Designing a nanobody against a DUF4268 protein

Our target is a DUF4268 domain-containing protein from a Chloroflexota bacterium: MRDFRTSRGRGRLMKLHFGQPAYHFEAWHHTGAGRLEVGLHFEASAAENQAAFEFFRSRMVEVKASLPRAELEPWDRGWSRLYETLPATRLDDEVLRRTVDCITDYVVTLQPLLDEFLRSRDENS

Our starting binder is a nanobody of 115 residues: QLQLVESGGGLVQAGGSMRLSCAASRNVNFDYMGWHRQAPGKQRELVAKIFLETPTDADSVKGRFTISRDNTKNTVYLQMNSLKVEDTAVYYCAALNLELLAFYWGQGTQVTVSS

A model of the two together, with the target as the first chain:
């Protein structure tokens, strides 16, 4: 995705994807809660999101082997996310380093699975 | 197109040692370089990584495997000691550059540990 950005501040810190903008990795600072969210978001059509949700649900044992705190859950407007949160009362350099490490682990773990899901969709069409 | 090329795999007896290498075809600084493995019928799992010069190994290989990186930062090594039969797998190198949004897998190298 061409919309990658990083910033020091409130709100979205990172958004990245590797060919499918509707399925993207995001780091988001929830200032009021003092938490930072890192995860894979499924923001396509309701039907595609449901198919992705079922695929990842069937693989959650494998996902948790590398991402033990990851949770898969429905989100707003038929969207879903596979994510965790980190303590982030403020965005100092240590929190930002942990954020980058965490989103990197999500990409390395989940992008191969997402690619597998997408291949299975192409082969069935 | 940049490629990651693994080498050094093969057959080794349990209790033995082996060193894997992974080289990028061009000199690119990666934020992440790591080793993953996939045994037959199992999912690919992280074995060891270097993120921003800090090495980490997975619990399944804790203390037995050591990841290191050359000073050009485009080659990563995995030293595997005290090998067990359950370490048998195809070992894949992965690398990520966040600024370029570039994520790569190698083609894998087979490691077979015999009893």
């Amino acid at each position: 995705m061409r919309d990658f950005r990083t910033s020091r501040g409130r709100g979205r810190l990172m958004k990245l994807h590797f060919g499918q903008p509707a399925y993207h990795f995001e780091a988001w600072h929830h200032t009021g809660a003092g938490r930072l969210e890192v995860g894979l978001h499924f923001e396509a059509s309701a039907a595609e999101n449901q198919a992705a949700f079922e695929f990842f649900r069937s693989r959650m044992v494998e996902v948790k082997a590398s991402l033990p705190r990851a949770e898969l859950e429905p989100w707003d407007r038929g969207w879903s996310r596979l994510y965790e949160t980190l303590p982030a009362t403020r965005l100092d350099d240590e929190v930002l380093r942990r954020t980058v490490d965490c989103i990197t682990d999500y990409v390395v773990t989940l992008q191969p699975l997402l690619d597998e899901f997408l291949r299975s969709r192409d082969e069935n069409s | 197109q940049l490629q990651l090329v693994e080498s050094g795999g093969g057959l080794v007896q349990a209790g033995g040692s082996m060193r894997l290498s992974c080289a990028a075809s061009r000199n690119v600084n990666f934020d992440y370089m790591g080793w993953h493995r996939q045994a037959p019928g199992k999912q690919r799992e992280l074995v060891a990584k270097i993120f921003l010069e800090t090495p980490t190994d997975a619990d399944s290989v804790k203390g037995r495997f050591t990841i290191s990186r050359d000073n050009t930062k485009n080659t990563v090594y995995l030293q595997m000691n005290s090998l067990k039969v359950e370490d048998t797998a195809v070992y894949y190198c992965a690398a990520l550059n966040l600024e370029l949004l570039a994520f790569y897998w190698g083609q894998g190298t087979q490691v077979t540990v015999s009893s």

Numbering runs sequentially along each chain, with no antibody scheme. The site centres on a target helix, where V100, T104, V107 and V108 offer a largely nonpolar surface beside the acidic D101 and D105, with F18 on a neighbouring loop. The nanobody covers this surface with its CDR loops and part of its framework.

Every structure and outcome here is a computer prediction rather than a measurement. Each trial starts from the best design so far, which we call the incumbent.

We begin with L96V in the binder's CDR3, and its predicted binding underperforms the incumbent's. The leucine rests against target F18, T104 and V107, while the variant has no reliable pose. Valine is shorter and may fail to fill that space, so we keep leucine.

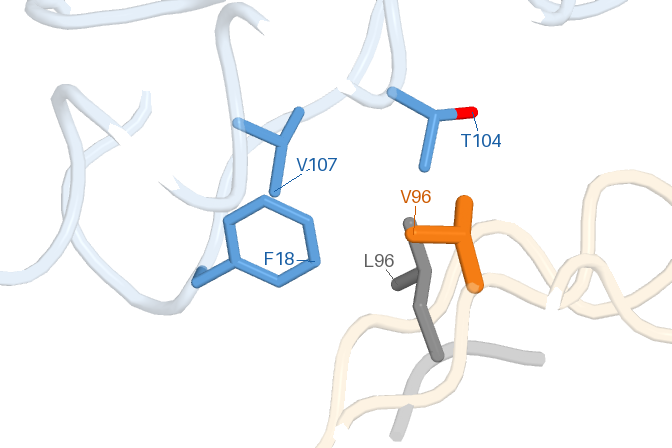
L96V beside target F18, T104 and V107, with the old side chain gray, the new one orange and target residues blue. These views use one predicted model apiece and draw its polar contacts as dashes; a bond that most other predictions lack is treated as absent in the text.

With F103M, also in CDR3, predicted binding goes up. Methionine gives up the ring's contact with target F18 but retains V107, V108, Q111 and P112. A flexible chain may settle against the helix more easily than a rigid ring. This becomes the incumbent.

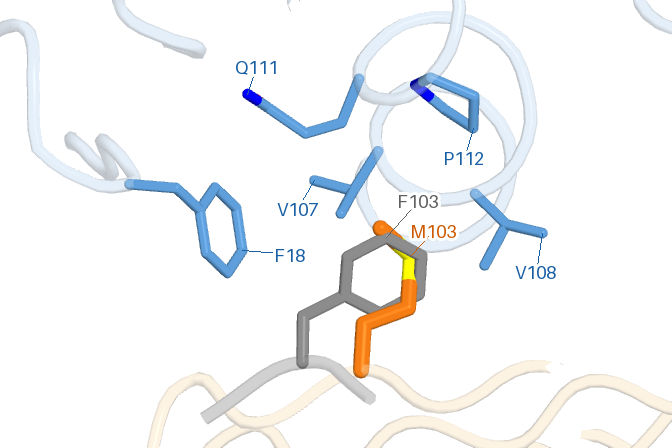
F103M with target F18, V107, V108, Q111 and P112.

For L101Q, affinity is estimated to be lower than the incumbent's. Glutamine still touches target L16 and adds a hydrogen bond to the H17 backbone, but leaves F18. The pose shifts, making some new contacts while the binder's F51 and W105 lose packing on the helix. Those losses may outweigh the bond, and leucine stays.

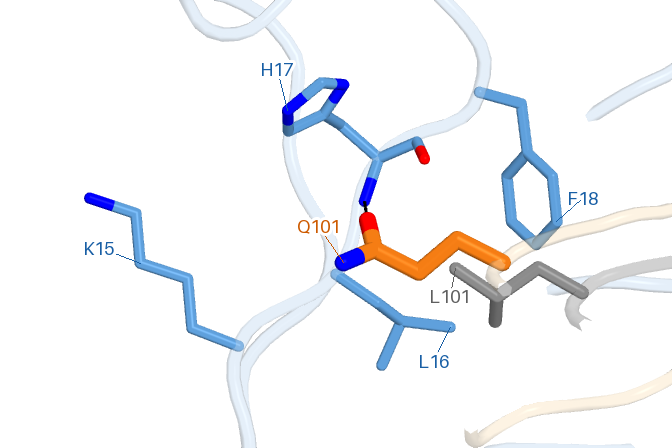
L101Q with target K15, L16, H17 and F18.

Moving to CDR2, we try T54I, whose modelled binding falls far short of the incumbent's. Threonine hydrogen-bonds to target R97, which isoleucine's side chain cannot do, and the variant cannot be placed with confidence. Losing that polar partner is a plausible cause.

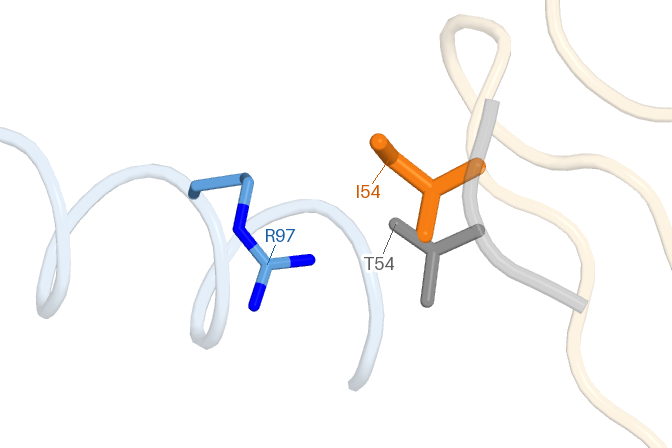
T54I with target R97.

With A102G in CDR3, computed binding stays put. Neither residue holds a steady contact with the target, and although the binder's L101 lets go of target F18, there is little apparent cost. The incumbent stands.

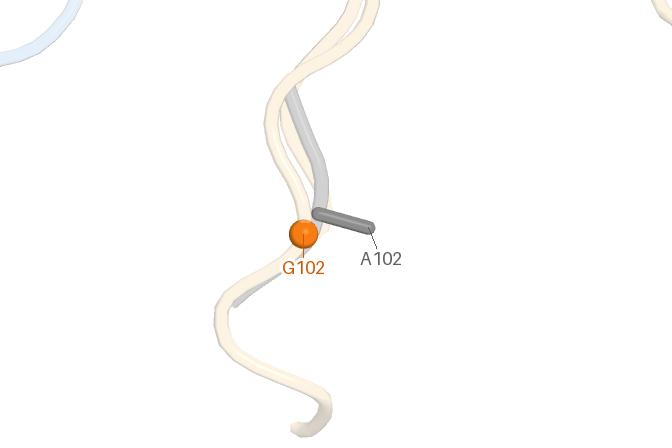
A102G, with no target residue near enough to draw.

The E99A variant's affinity is estimated to be far lower than the incumbent's. This CDR3 glutamate only grazes target R2, yet without it no dependable pose emerges. Charge attraction may contribute, but so light a contact does not explain so large a drop.

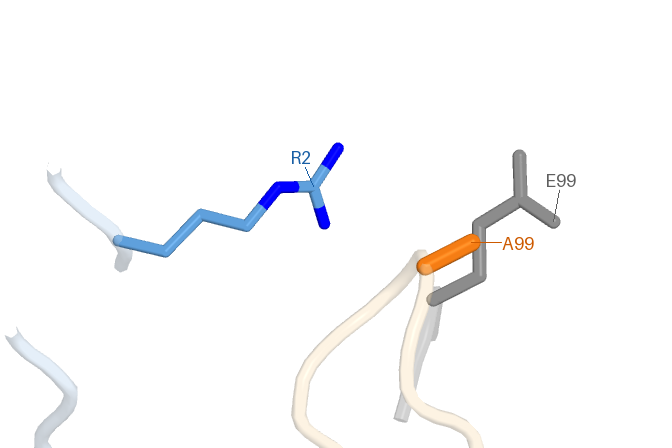
E99A with target R2.

Now we combine N29D, L101Q, A102G and M103L, and predicted binding far outperforms the incumbent's. In CDR1, D29 brushes target R2. Q101 again bonds to the backbone of target H17, this time touching both L16 and F18. G102 sits lightly against target F18, L103 packs against F18 and Q111, and framework H36 picks up target V108.

Notice that L101Q alone is a setback and A102G alone is neutral. Perhaps glycine's flexibility helps the loop seat the glutamine, but we cannot credit any single substitution. All four go forward.

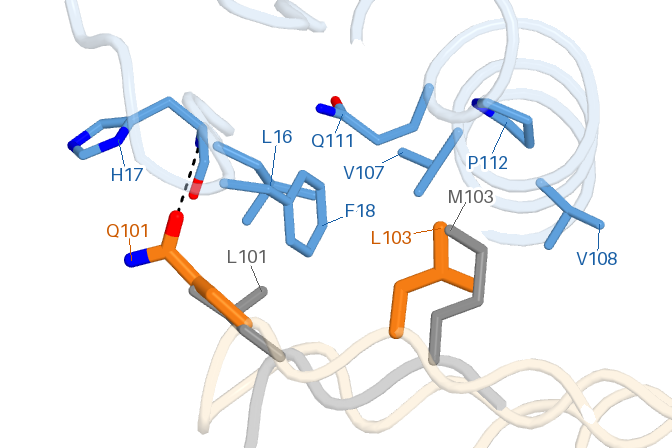
M103L and L101Q with target L16, H17, F18, V107, V108, Q111 and P112.

With K49H in CDR2, predicted binding goes down sharply. Lysine forms salt bridges to target D101 and D105, and the variant has no convincing pose. Histidine is shorter and mostly uncharged at neutral pH, so it probably cannot satisfy this acidic pair. We keep lysine.

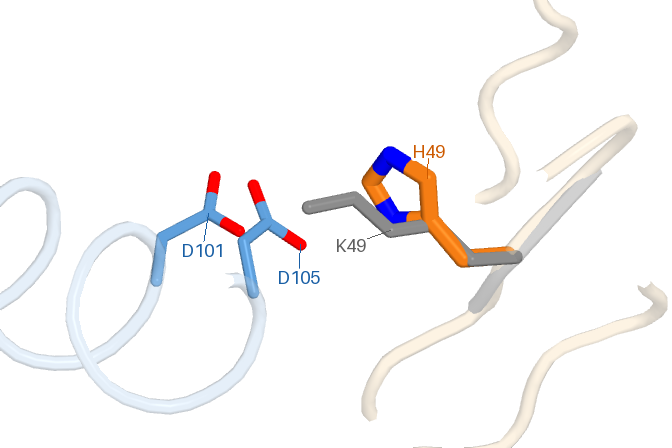
K49H laid onto the earlier design's pose, with target D101 and D105.

For Y32T, T54S, L96I and E99H together, estimated affinity is far below the incumbent's. Beforehand, Y32 touches target V108, T54 bonds to target R97, L96 lies among target F18, T104 and V107, and E99 forms a salt bridge with target R2. Afterwards there is no trustworthy pose. Packing and charge change at once, so we cannot apportion the loss.

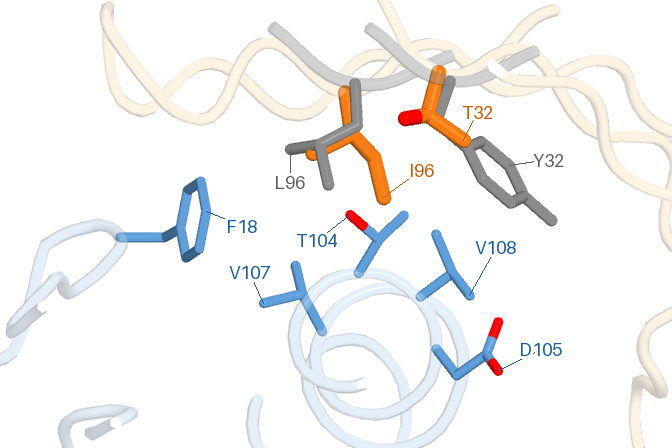
L96I and Y32T with target F18, T104, D105, V107 and V108.

Next come L52F, N97L, G102K and L103W, and modelled binding underperforms the incumbent's by a wide margin. The original L52 meets target R97 and N97 grazes target R2, while G102 and L103 lie by target F18. The variant's placement is uncertain. Larger side chains may crowd the interface, though none is tested alone.

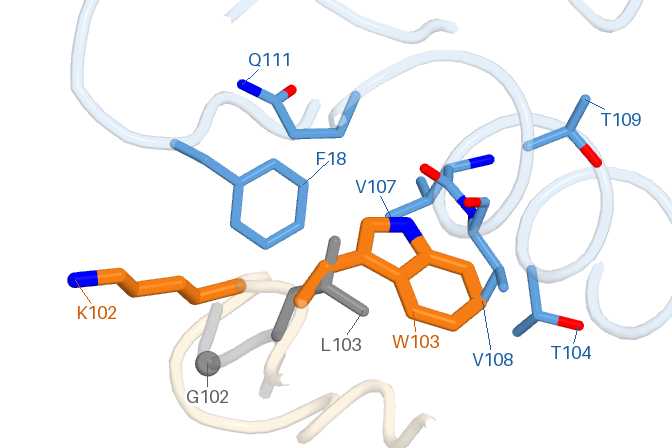
L103W and G102K laid onto the earlier design's pose, with target F18, T104, V107, V108, T109 and Q111.

With D31L, L52W, A94L and N97L, computed binding drops steeply. The binder adopts a different pose, and the salt bridge from its D31 to target R2 is gone. L31 now meets the target's own L96, W52 skims target D93, L94 leans on target T104, and L97 has no steady partner. Added hydrophobic bulk seems a poor replacement for the earlier pairings, and the incumbent stands.

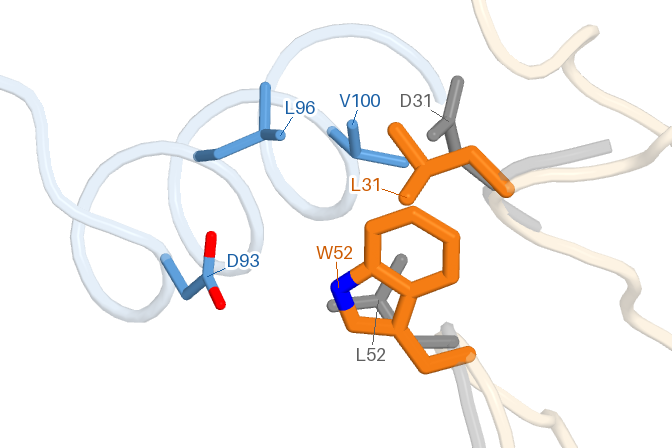
L52W and D31L with target D93, L96 and V100, the old binder laid onto the new pose.

For F51V in CDR2, affinity is estimated to be higher than the incumbent's. Phenylalanine spans target R97, V100, D101 and T104, whereas valine reaches only V100 and D101. But look at the rest of the binder: Y32 gains target T104, L52 gains target V100, and L98 gains target I103. Removing the ring may let these loops close onto the helix. The improvement comes even though T54 loses its bond to target R97 and Q101 leaves target F18, so neither contact appears indispensable. We carry valine forward.

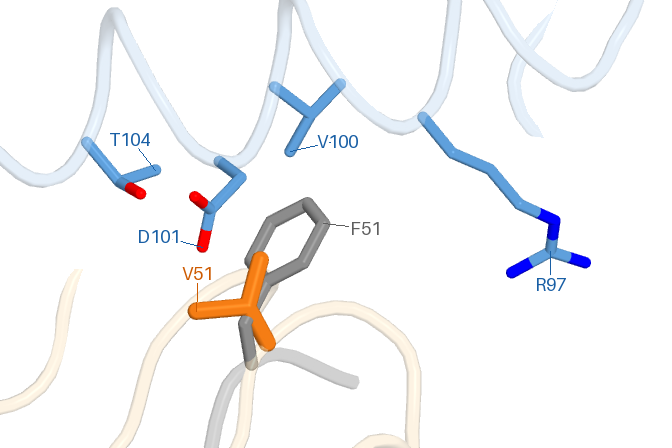
F51V with target R97, V100, D101 and T104.

The variant with D31E, L96V, E99A and L103A is predicted to bind less well than the incumbent. E31 lies against target V100 instead of pairing with R2, and the binder's D29 loses its backbone hydrogen bond to that arginine, which A99 still grazes. V96 and A103 both lose target F18. A looser hold on either target residue could explain the decline, and we keep none of these substitutions.

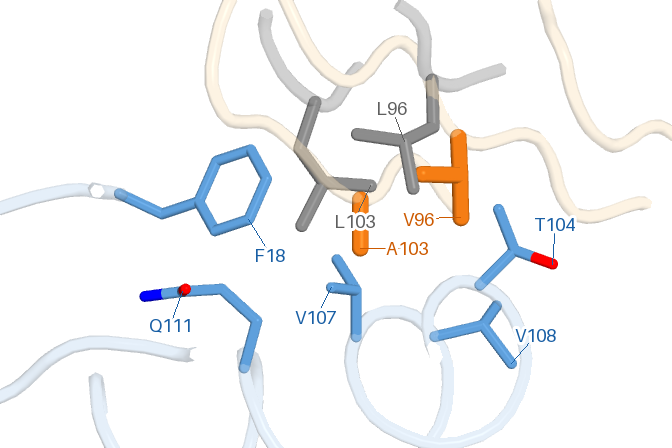
L96V and L103A with target F18, T104, V107, V108 and Q111.

With L96V, N97S, E99A and L100E, predicted binding holds about level. V96 retains only target T104, and the other three make no steady contact. L96V and E99A are each unfavourable alone in earlier designs, so their cost seems to depend on the surrounding sequence, in a way these contacts do not explain. The incumbent stays.

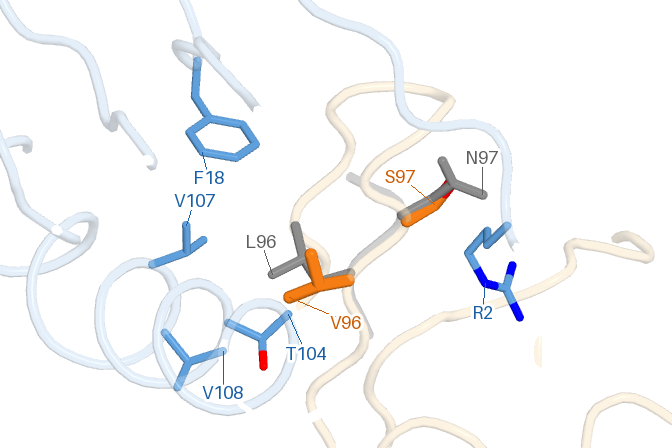
L96V and N97S with target R2, F18, T104, V107 and V108.

The E99S variant's estimated affinity is close to the incumbent's. Serine replaces a glancing contact with target R2 by a hydrogen bond, which suggests that this design does not need a negative charge here. With no clear gain, glutamate remains.

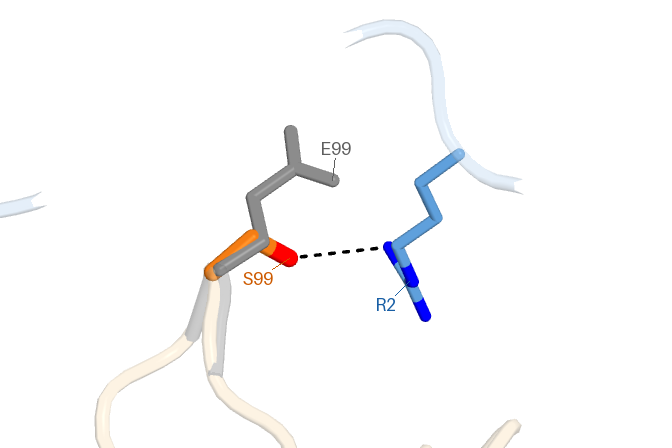
E99S with target R2.

We try K49H again, now alongside V51, and its predicted binding falls far below the incumbent's. The lysine that bridges target D101 and D105 is removed, and once more no reliable pose appears. The same result in two backgrounds strengthens the case for a long, positively charged side chain.

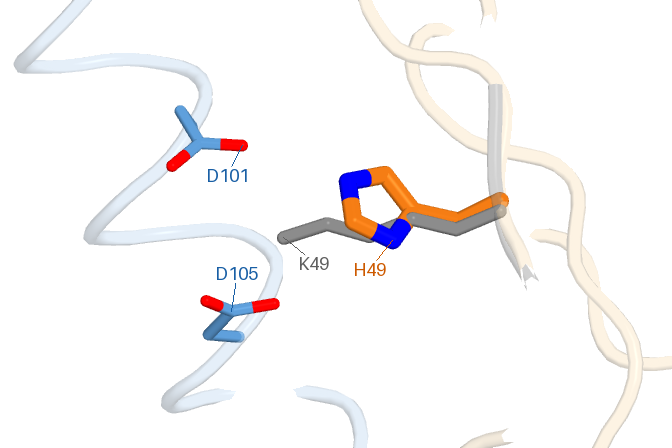
K49H overlaid on the earlier design's pose, beside target D101 and D105.

The best design overall carries N29D, F51V, L101Q, A102G and F103L relative to the start. Its interface is confidently modelled, and it is predicted to bind far better than the starting nanobody: QLQLVESGGGLVQAGGSMRLSCAASRNVDFDYMGWHRQAPGKQRELVAKIVLETPTDADSVKGRFTISRDNTKNTVYLQMNSLKVEDTAVYYCAALNLELQGLYWGQGTQVTVSS

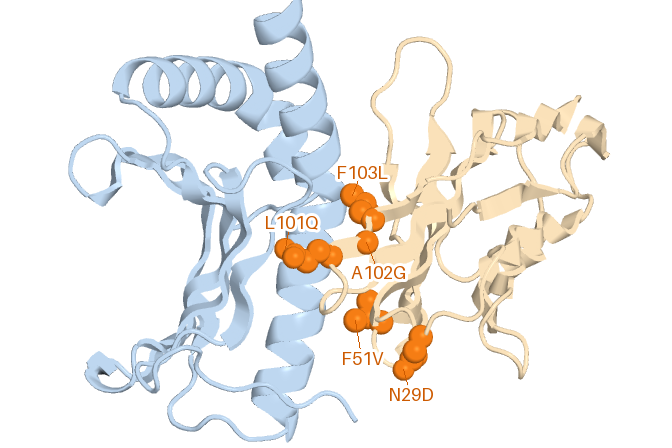
The whole final complex, with the target pale blue, the binder pale orange and side chains that differ from the start as orange spheres.

So what does this target want from a binder? The predictions favor lysine at binder position 49, facing target D101 and D105. Along the helix they favor a close hydrophobic cover from the binder's Y32, L52, L96, L98 and W105, with compact valine preferred to phenylalanine at 51. Near target H17 and F18 they favor a combination: glutamine at 101 to bond with the backbone, glycine at 102 and leucine at 103. In the best model, aspartates at 29 and 31 hold target R2, through a backbone hydrogen bond and a salt bridge respectively.

The predictions argue against histidine at 49, isoleucine at 54, and adding several bulky side chains at once. They also counsel care in shrinking 96 or 99, or introducing glutamine at 101 by itself, because what those substitutions do appears to depend on the rest of the binder.